Side-chain changes in a minibinder against a bacterial BMC domain-containing protein

The target was a bacterial BMC domain-containing protein.

Target sequence: MGKAYGFFEIPSVTAAVVALDIMCKTAEVEMVTWEKKLGGRLVTIVIRGDVSAVKQAMEAAQEGGIKQPVVQVVIPNPHEEILKLVWQSANRVIS

Starting binder sequence: MSEKEIAKKLKEIAKDPNLSRKEKFKKKKEVAKGNEEAEEYVLAVEVYREFKKSKASKLAKKMIKDYLNDFLKNEDFKELTEYELKELN

Folding the sequences together gives this model.
């Protein structure tokens, strides 16, 4: 069985980092990657874990963060092409 | 107000010995208001300060510190950022 992936998009690098910290402290999730667009004015965080853990983490970050996300999506067991793109991004970020 | 002028005012606030931490943050937000880069910078410094005092994850601390280090490449924010990082370390 595959993992669920959470996509959390927020209009601030700083707010994204705060949200990630909340997510990781709230539930058993891990950061997969992040993408900074528009010079950092739009940031997407990707986490993964069990569906309930991902949902719980993203809800806590929305409620406890310093800015509101513009997009929140949970995709249980994403299609192979989505996973390929996500992990290609992760390989560029992880050093 | 230009980013250079904003950064200069932010540095003056950061160095003022008569202002509390809360007063400094409030005044910095007022100075940065209307400039997206400056608003993000002020927020990043304050969050990094809070992360250093709290049980924020090692990953989150590194991510925000790396973001602040990017401001060392911005001519307008370089001296301010050098000061702020020195005070936080």
């Amino acid at each position: 069985m595959g993992k669920a992936y959470g996509f959390f998009e927020i209009p601030s690098v700083t707010a994204a980092v705060v949200a990630l910290d909340i997510m990781c402290k709230t539930a058993e999730v891990e950061m997969v990657t992040w993408e900074k667009k528009l010079g950092g004015r739009l940031v997407t965080i990707v986490i993964r874990g069990d569906v309930s853990a991902v949902k719980q983490a993203m809800e806590a970050a929305q409620e406890g963060g310093i800015k509101q996300p513009v997009v929140q999506v949970v995709i249980p067991n994403p299609h192979e092409e989505i996973l390929k793109l996500v992990w290609q991004s992760a390989n560029r970020v992880i050093s | 107000m230009s980013e250079k002028e904003i950064a200069k005012k932010l540095k003056e606030i950061a160095k003022d010995p008569n202002l509390s931490r809360k007063e400094k943050f409030k005044k910095k937000k007022e100075v940065a208001k209307g400039n997206e880069e400056a608003e993000e910078y002020v927020l990043a410094v304050e969050v990094y300060r809070e992360f250093k005092k709290s049980k924020a994850s090692k990953l989150a601390k590194k991510m925000i510190k790396d973001y602040l280090n990017d401001f060392l490449k911005n001519e307008d924010f370089k001296e301010l950022t050098e000061y702020e990082l020195k005070e936080l370390n």

All structures and outcomes reported here are predictions from a structural model, plausible but not verified by measurement.

The first mutant combined F51→V in helix 3 with M63→Y in helix 4, which made predicted binding far worse. Binder F51 had rested on target V17 and V18, and M63 on target V17, L20, M31 and W34. The mutant could not be placed reliably on the target. Valine may have been too short, or tyrosine too bulky, for these nonpolar surfaces, but the two effects were not separated.

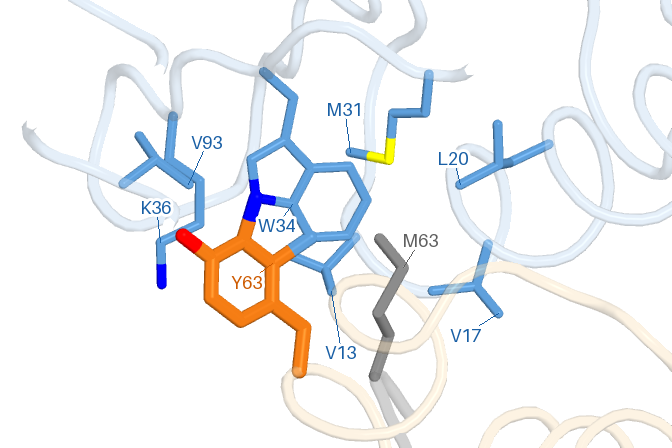
M63→Y with target V13, V17, L20, M31, W34, K36 and V93; close-ups show the old side chain in gray, the new one in orange and target residues in blue. Only one of the repeated predictions is pictured each time, with dashes for its possible hydrogen bonds; the discussion ignores those that don't recur across predictions.

The mutant assessed next carried A56→Y and M63→N, and its computed binding was far weaker than that of the starting design. Binder A56, in the loop between helices 3 and 4, had only grazed target D21 and K25. No dependable bound arrangement emerged. A short, polar asparagine would probably cover methionine's hydrophobic patch poorly, although crowding by the loop tyrosine could also have contributed.

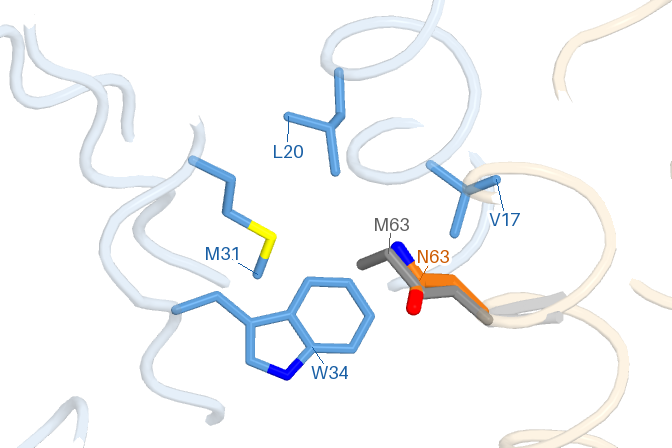
M63→N with target V17, L20, M31 and W34.

Once L43→H in helix 3 and S57→Y in the loop were made, the predicted interaction was severely undermined. Binder L43 had lain against target T14 and I66, while S57 had hydrogen-bonded to target D21 through both backbone and side chain. The mutant's position was uncertain. Tyrosine holds its hydroxyl much farther out than serine and may have disrupted that pairing, but neither change was tested alone.

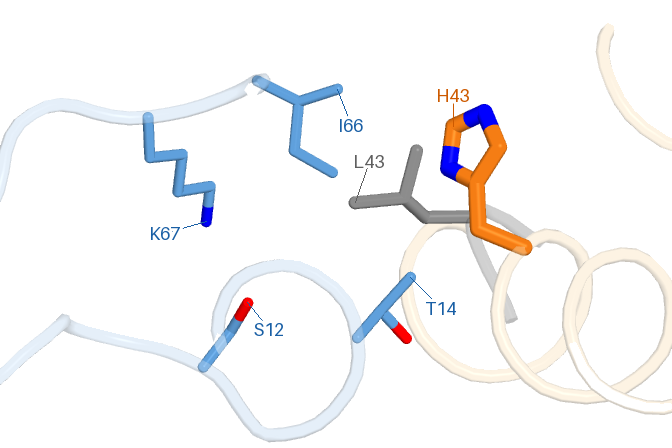
L43→H with target S12, T14, I66 and K67.

The sequence containing only A56→H was predicted to bind far more loosely than the starting design. Where alanine had hardly reached the target, histidine lay against target D21 and K25 and hydrogen-bonded to D21. Elsewhere, binder K55 lost its backbone hydrogen bond to target K25, and binder L43 left target I66. The larger side chain may have made its contacts at the expense of the overall fit.

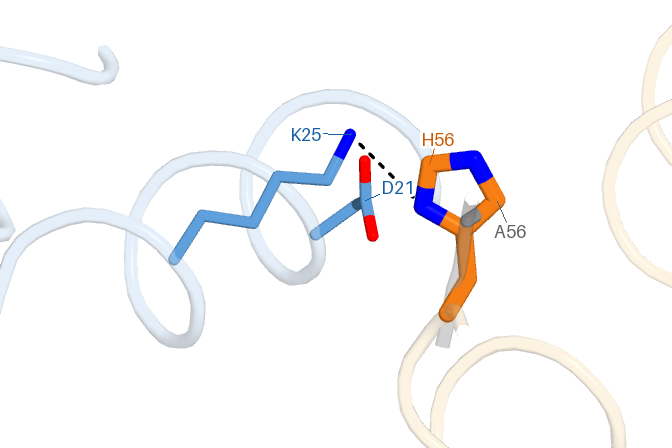
A56→H with target D21 and K25.

For the E40→D mutant, in helix 3, the finding was better predicted binding, and it became the best design so far. Aspartate kept glutamate's hydrogen bonds to target S12 and T14, including the T14 backbone. It also bonded to the backbone of target V13, nestled against T14 and bonded to it through its own backbone. Binder A44 now met target T14, and binder I64 reached target V17. The shorter side chain probably seated its carboxylate better at the start of the target helix, where backbone amides are free to donate hydrogen bonds. The binder L43 and K55 contacts lost with A56→H disappeared here too, so their loss alone did not explain that earlier result.

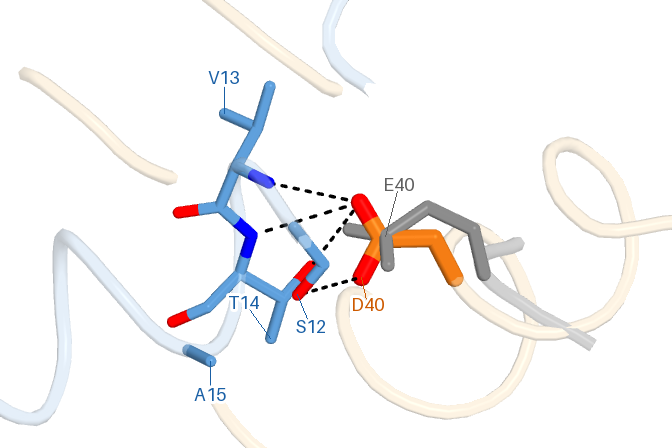
E40→D with target S12, V13, T14 and A15.

If this design was given D40→Y and L43→K, both in helix 3, it was expected to bind far worse. No trustworthy complex was obtained. Tyrosine seemed unlikely to reproduce aspartate's compact hydrogen bonding with target S12, V13 and T14, though placing lysine beside target T14 may have added a cost.

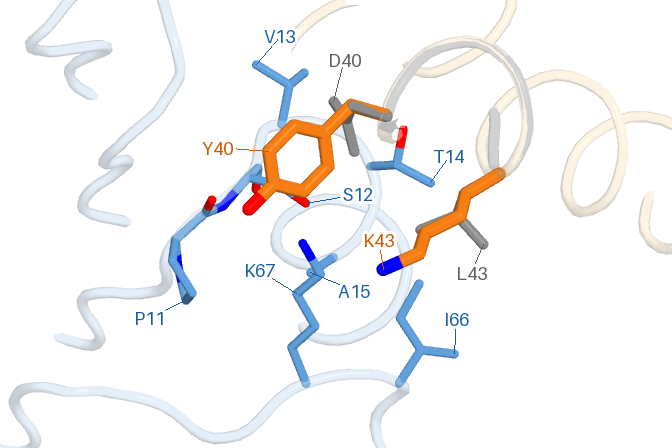
D40→Y and L43→K laid onto the earlier design's pose, with target P11, S12, V13, T14, A15, I66 and K67.

The change A60→S, in helix 4, made essentially no difference to predicted binding and was not carried forward. Serine preserved alanine's contact with target D21 and added a hydrogen bond to it. That bond may only have repaid the cost of removing water from the hydroxyl.

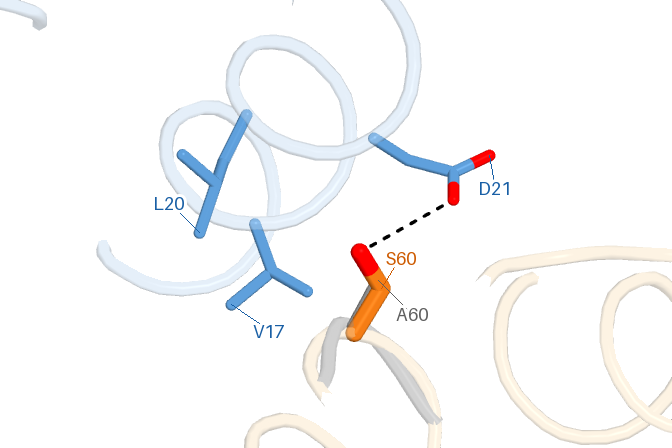
A60→S with target V17, L20 and D21.

Assessment of A44→L in helix 3 with L59→V in helix 4 gave weaker computed binding than that of the best design so far. Binder L59 had touched target L20 and M31, whereas the shorter valine reached only L20. Despite its size, binder L44 merely brushed target T14, where alanine had fitted closely, and binder I64 also lost T14. Either disturbance could have been responsible.

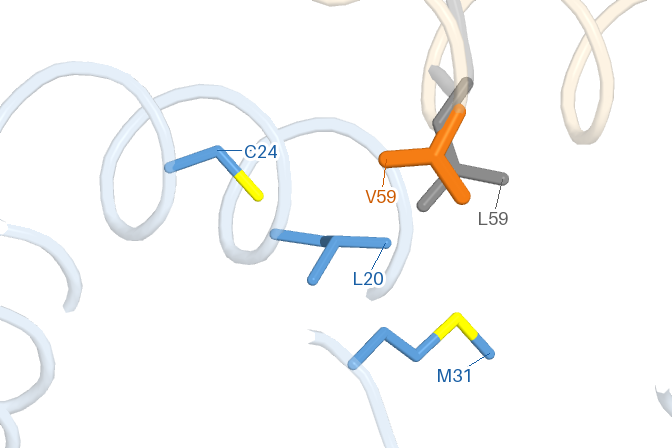
L59→V with target L20, C24 and M31.

With D40→H in helix 3 and I64→E in helix 4 in place, the modelled interaction was greatly weakened. Histidine lay against target R41 and made none of aspartate's hydrogen bonds. Glutamate hydrogen-bonded to target T14 but gave up isoleucine's contact with target V17. Binder L43 and K55 regained their original contacts, which apparently could not offset the lost bonds, the new charge near a hydrophobic surface, or both.

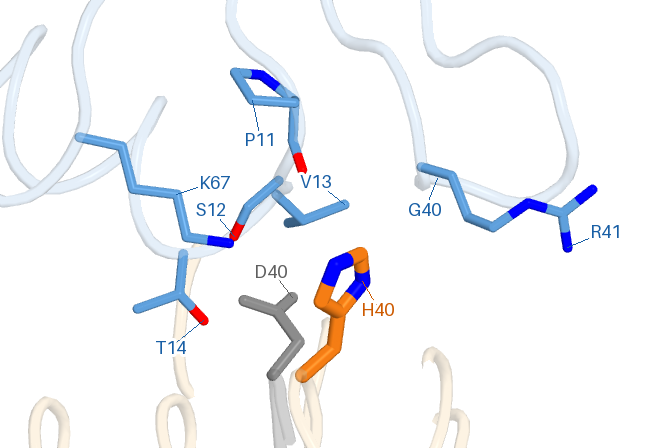
D40→H with target P11, S12, V13, T14, G40, R41 and K67.

The sequence containing A44→G and A60→L bound more loosely in the model than the best design so far. Glycine retained little of alanine's contact with target T14. Leucine reached target L20 as well as D21, but binder S57 lost its hydrogen bonds to D21 and binder F51 left target V18. Leucine may have displaced the neighboring loop, and glycine may also have destabilized helix 3.

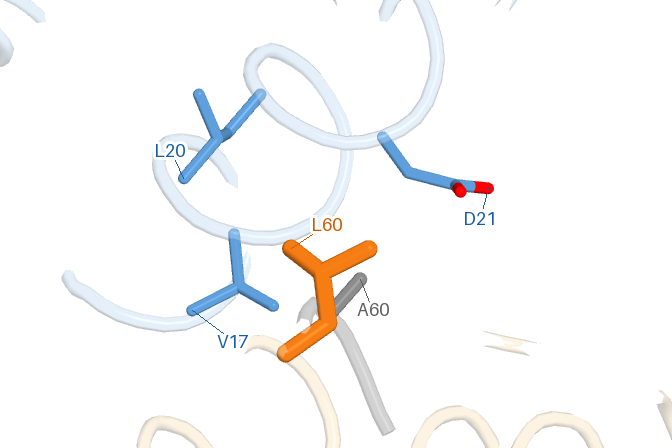
A60→L with target V17, L20 and D21.

For A60→N alone, the result was worse predicted binding. Asparagine touched target L20 and D21 and hydrogen-bonded to D21, yet binder S57 and F51 suffered the same losses as in the leucine mutant. Since serine had been tolerated, the limit at binder position 60 appeared to be size rather than polarity.

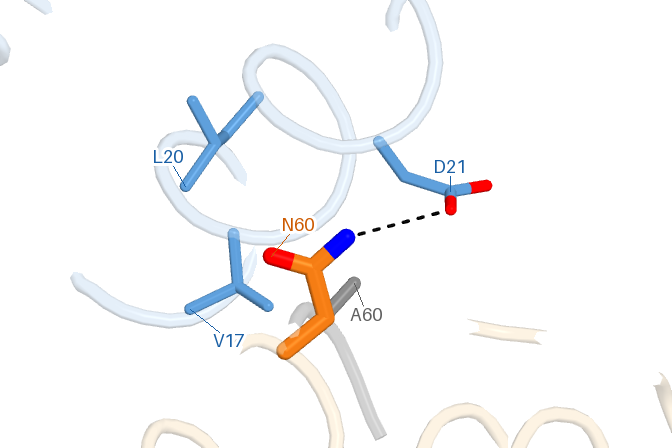
A60→N with target V17, L20 and D21.

Given M63→I and Y67→F, both in helix 4, the binder was expected to bind far worse than the best design so far. Isoleucine kept contact with target V17, M31 and W34 but missed L20, while phenylalanine still met target V13. Binder D40 and A44 no longer fitted against target T14, and binder F51 lost target V18. Branched isoleucine may have shifted the whole interface, although a role for the missing tyrosine hydroxyl could not be excluded.

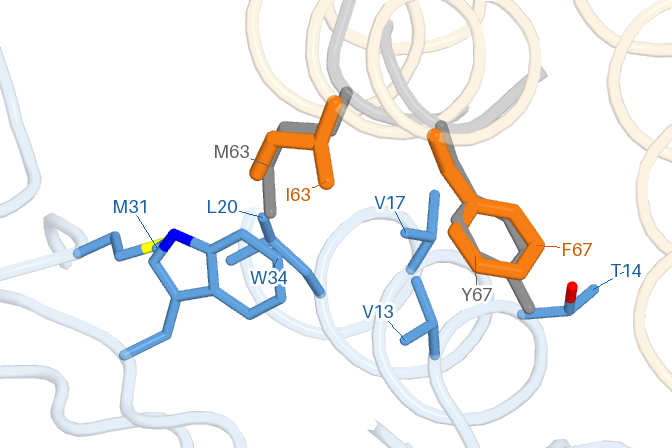
M63→I and Y67→F with target V13, T14, V17, L20, M31 and W34.

The single change M63→Q made predicted binding worse. Glutamine stayed against target V17 and W34 but lost L20 and M31. Because it resembles methionine in length and flexibility, the result suggested that this patch needed nonpolar character as well as reach.

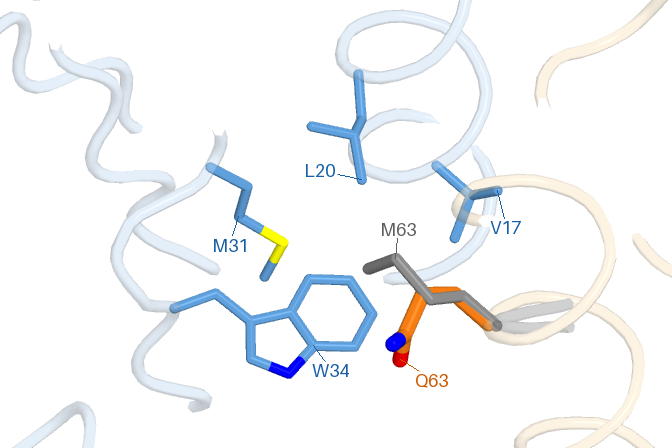
M63→Q with target V17, L20, M31 and W34.

The helix 3 pair E36→D and D40→E was assessed next, and its computed binding was weaker than that of the best design so far. Binder D36 still touched target R41 but no longer formed glutamate's salt bridge. Binder E40 bonded to target S12 and T14 without aspartate's backbone hydrogen bonds, and the contacts gained earlier by binder A44 and I64 vanished. Reversing E40→D probably explained at least part of the decline, leaving the salt bridge's share unclear.

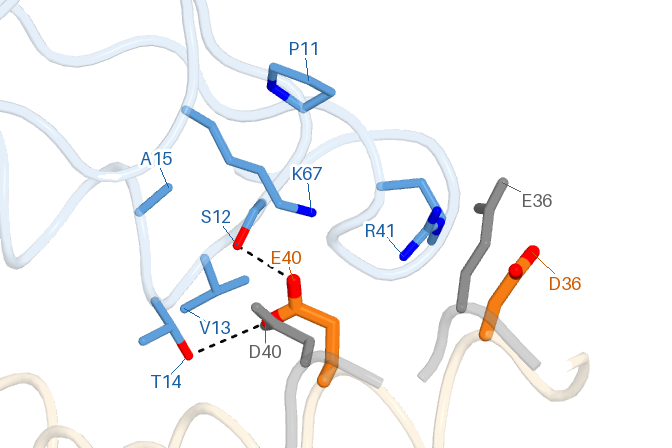
D40→E and E36→D with target P11, S12, V13, T14, A15, R41 and K67.

Once V47→F and F51→T were made in helix 3, the predicted interaction stayed at about the level of the best design so far, and neither was kept. Binder V47 had touched target T14 and V18. Its replacement covered target V17, V18 and D21, the former partners of binder F51, while T51 made no lasting contact. An aromatic ring one helical turn away thus seemed to compensate for the one removed.

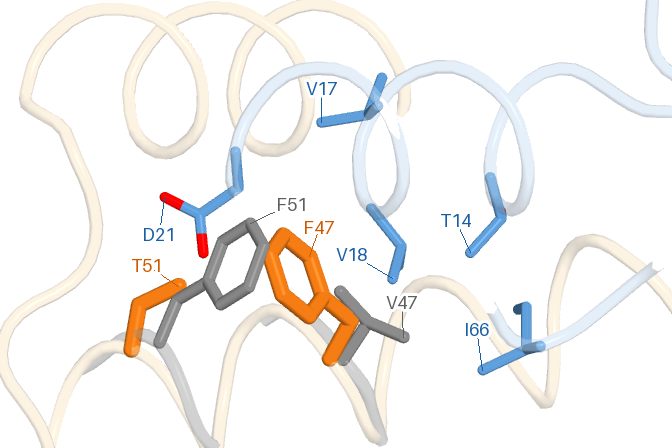
V47→F and F51→T with target T14, V17, V18, D21 and I66.

The sequence containing E36→L and L43→D, also in helix 3, was predicted to bind with roughly unchanged tightness and was not adopted. Leucine lay against target R41 without a salt bridge, aspartate maintained the contact with target T14, and binder F51 lost target V18. Both positions appeared tolerant, although opposing effects could have cancelled.

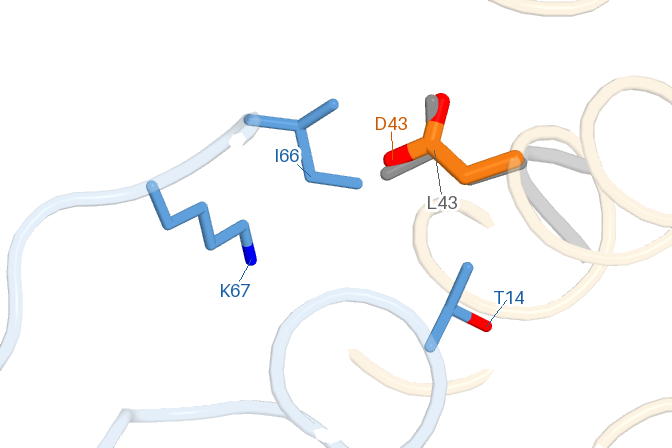
L43→D with target T14, I66 and K67.

For the loop mutant with S54→G and S57→T, the finding was better predicted binding than that of the best design so far, and both changes were kept. Threonine preserved serine's backbone and side-chain hydrogen bonds to target D21 and added contact with target K25, plausibly through its extra methyl group. Binder position 54 had no persistent target contact before or after, but glycine may have eased the loop's conformation, so neither change could take sole credit.

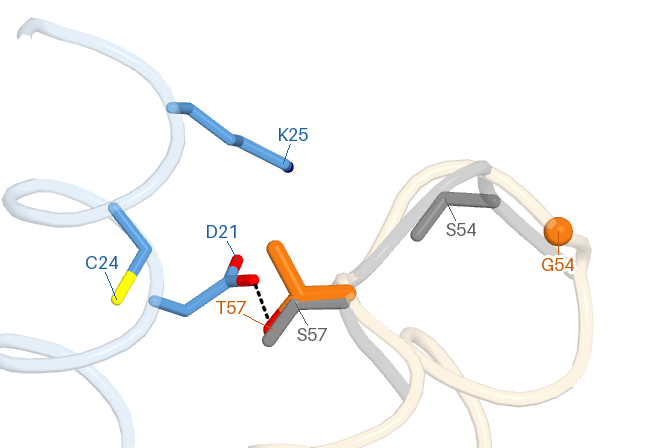
S57→T and S54→G with target D21, C24 and K25.

The best design overall carried E40→D, S54→G and S57→T. It was predicted to bind far better than the starting design, and its interface was modelled with confidence.

Final binder sequence: MSEKEIAKKLKEIAKDPNLSRKEKFKKKKEVAKGNEEAEDYVLAVEVYREFKKGKATKLAKKMIKDYLNDFLKNEDFKELTEYELKELN

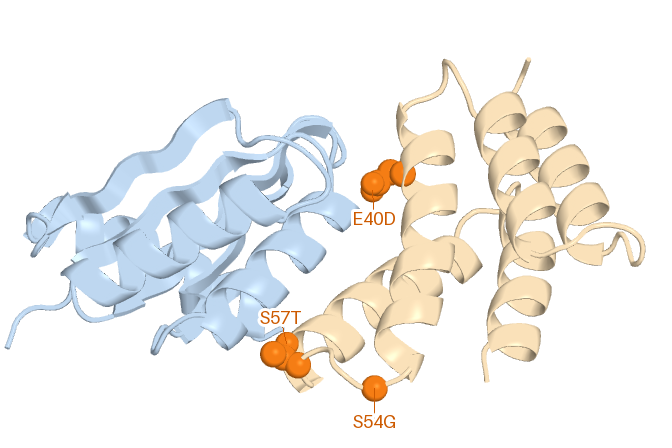
The whole final complex, with the target in pale blue, the binder in pale orange and side chains that differ from the start as orange spheres.

Taken together, the predictions favored two compact polar anchors flanking a hydrophobic center. One anchor was aspartate at binder position 40, which engaged target S12, V13 and T14 better than glutamate did. The other was a small hydroxyl residue at binder position 57 facing target D21, best as threonine accompanied by glycine at 54. Between them, flexible, nonpolar methionine at binder position 63 spanned target V17, L20, M31 and W34, and every mutant replacing it fared worse. Binder V47, F51, L59, I64 and Y67 completed the nonpolar face, with a phenylalanine at 47 apparently able to stand in for that at 51.

The predictions also favored small side chains where the binder approached the target closely: alanine at binder positions 44 and 56, and alanine or serine at 60, although the evidence for 44 came only from paired changes. Binder positions 36 and 43 appeared more permissive. The changes to avoid, on these predictions, were added bulk at 56 or 60, a polar side chain at 63 and, less certainly, rings at 40 or 57. A new hydrogen bond did not by itself improve predicted binding, particularly when an existing anchor was disturbed.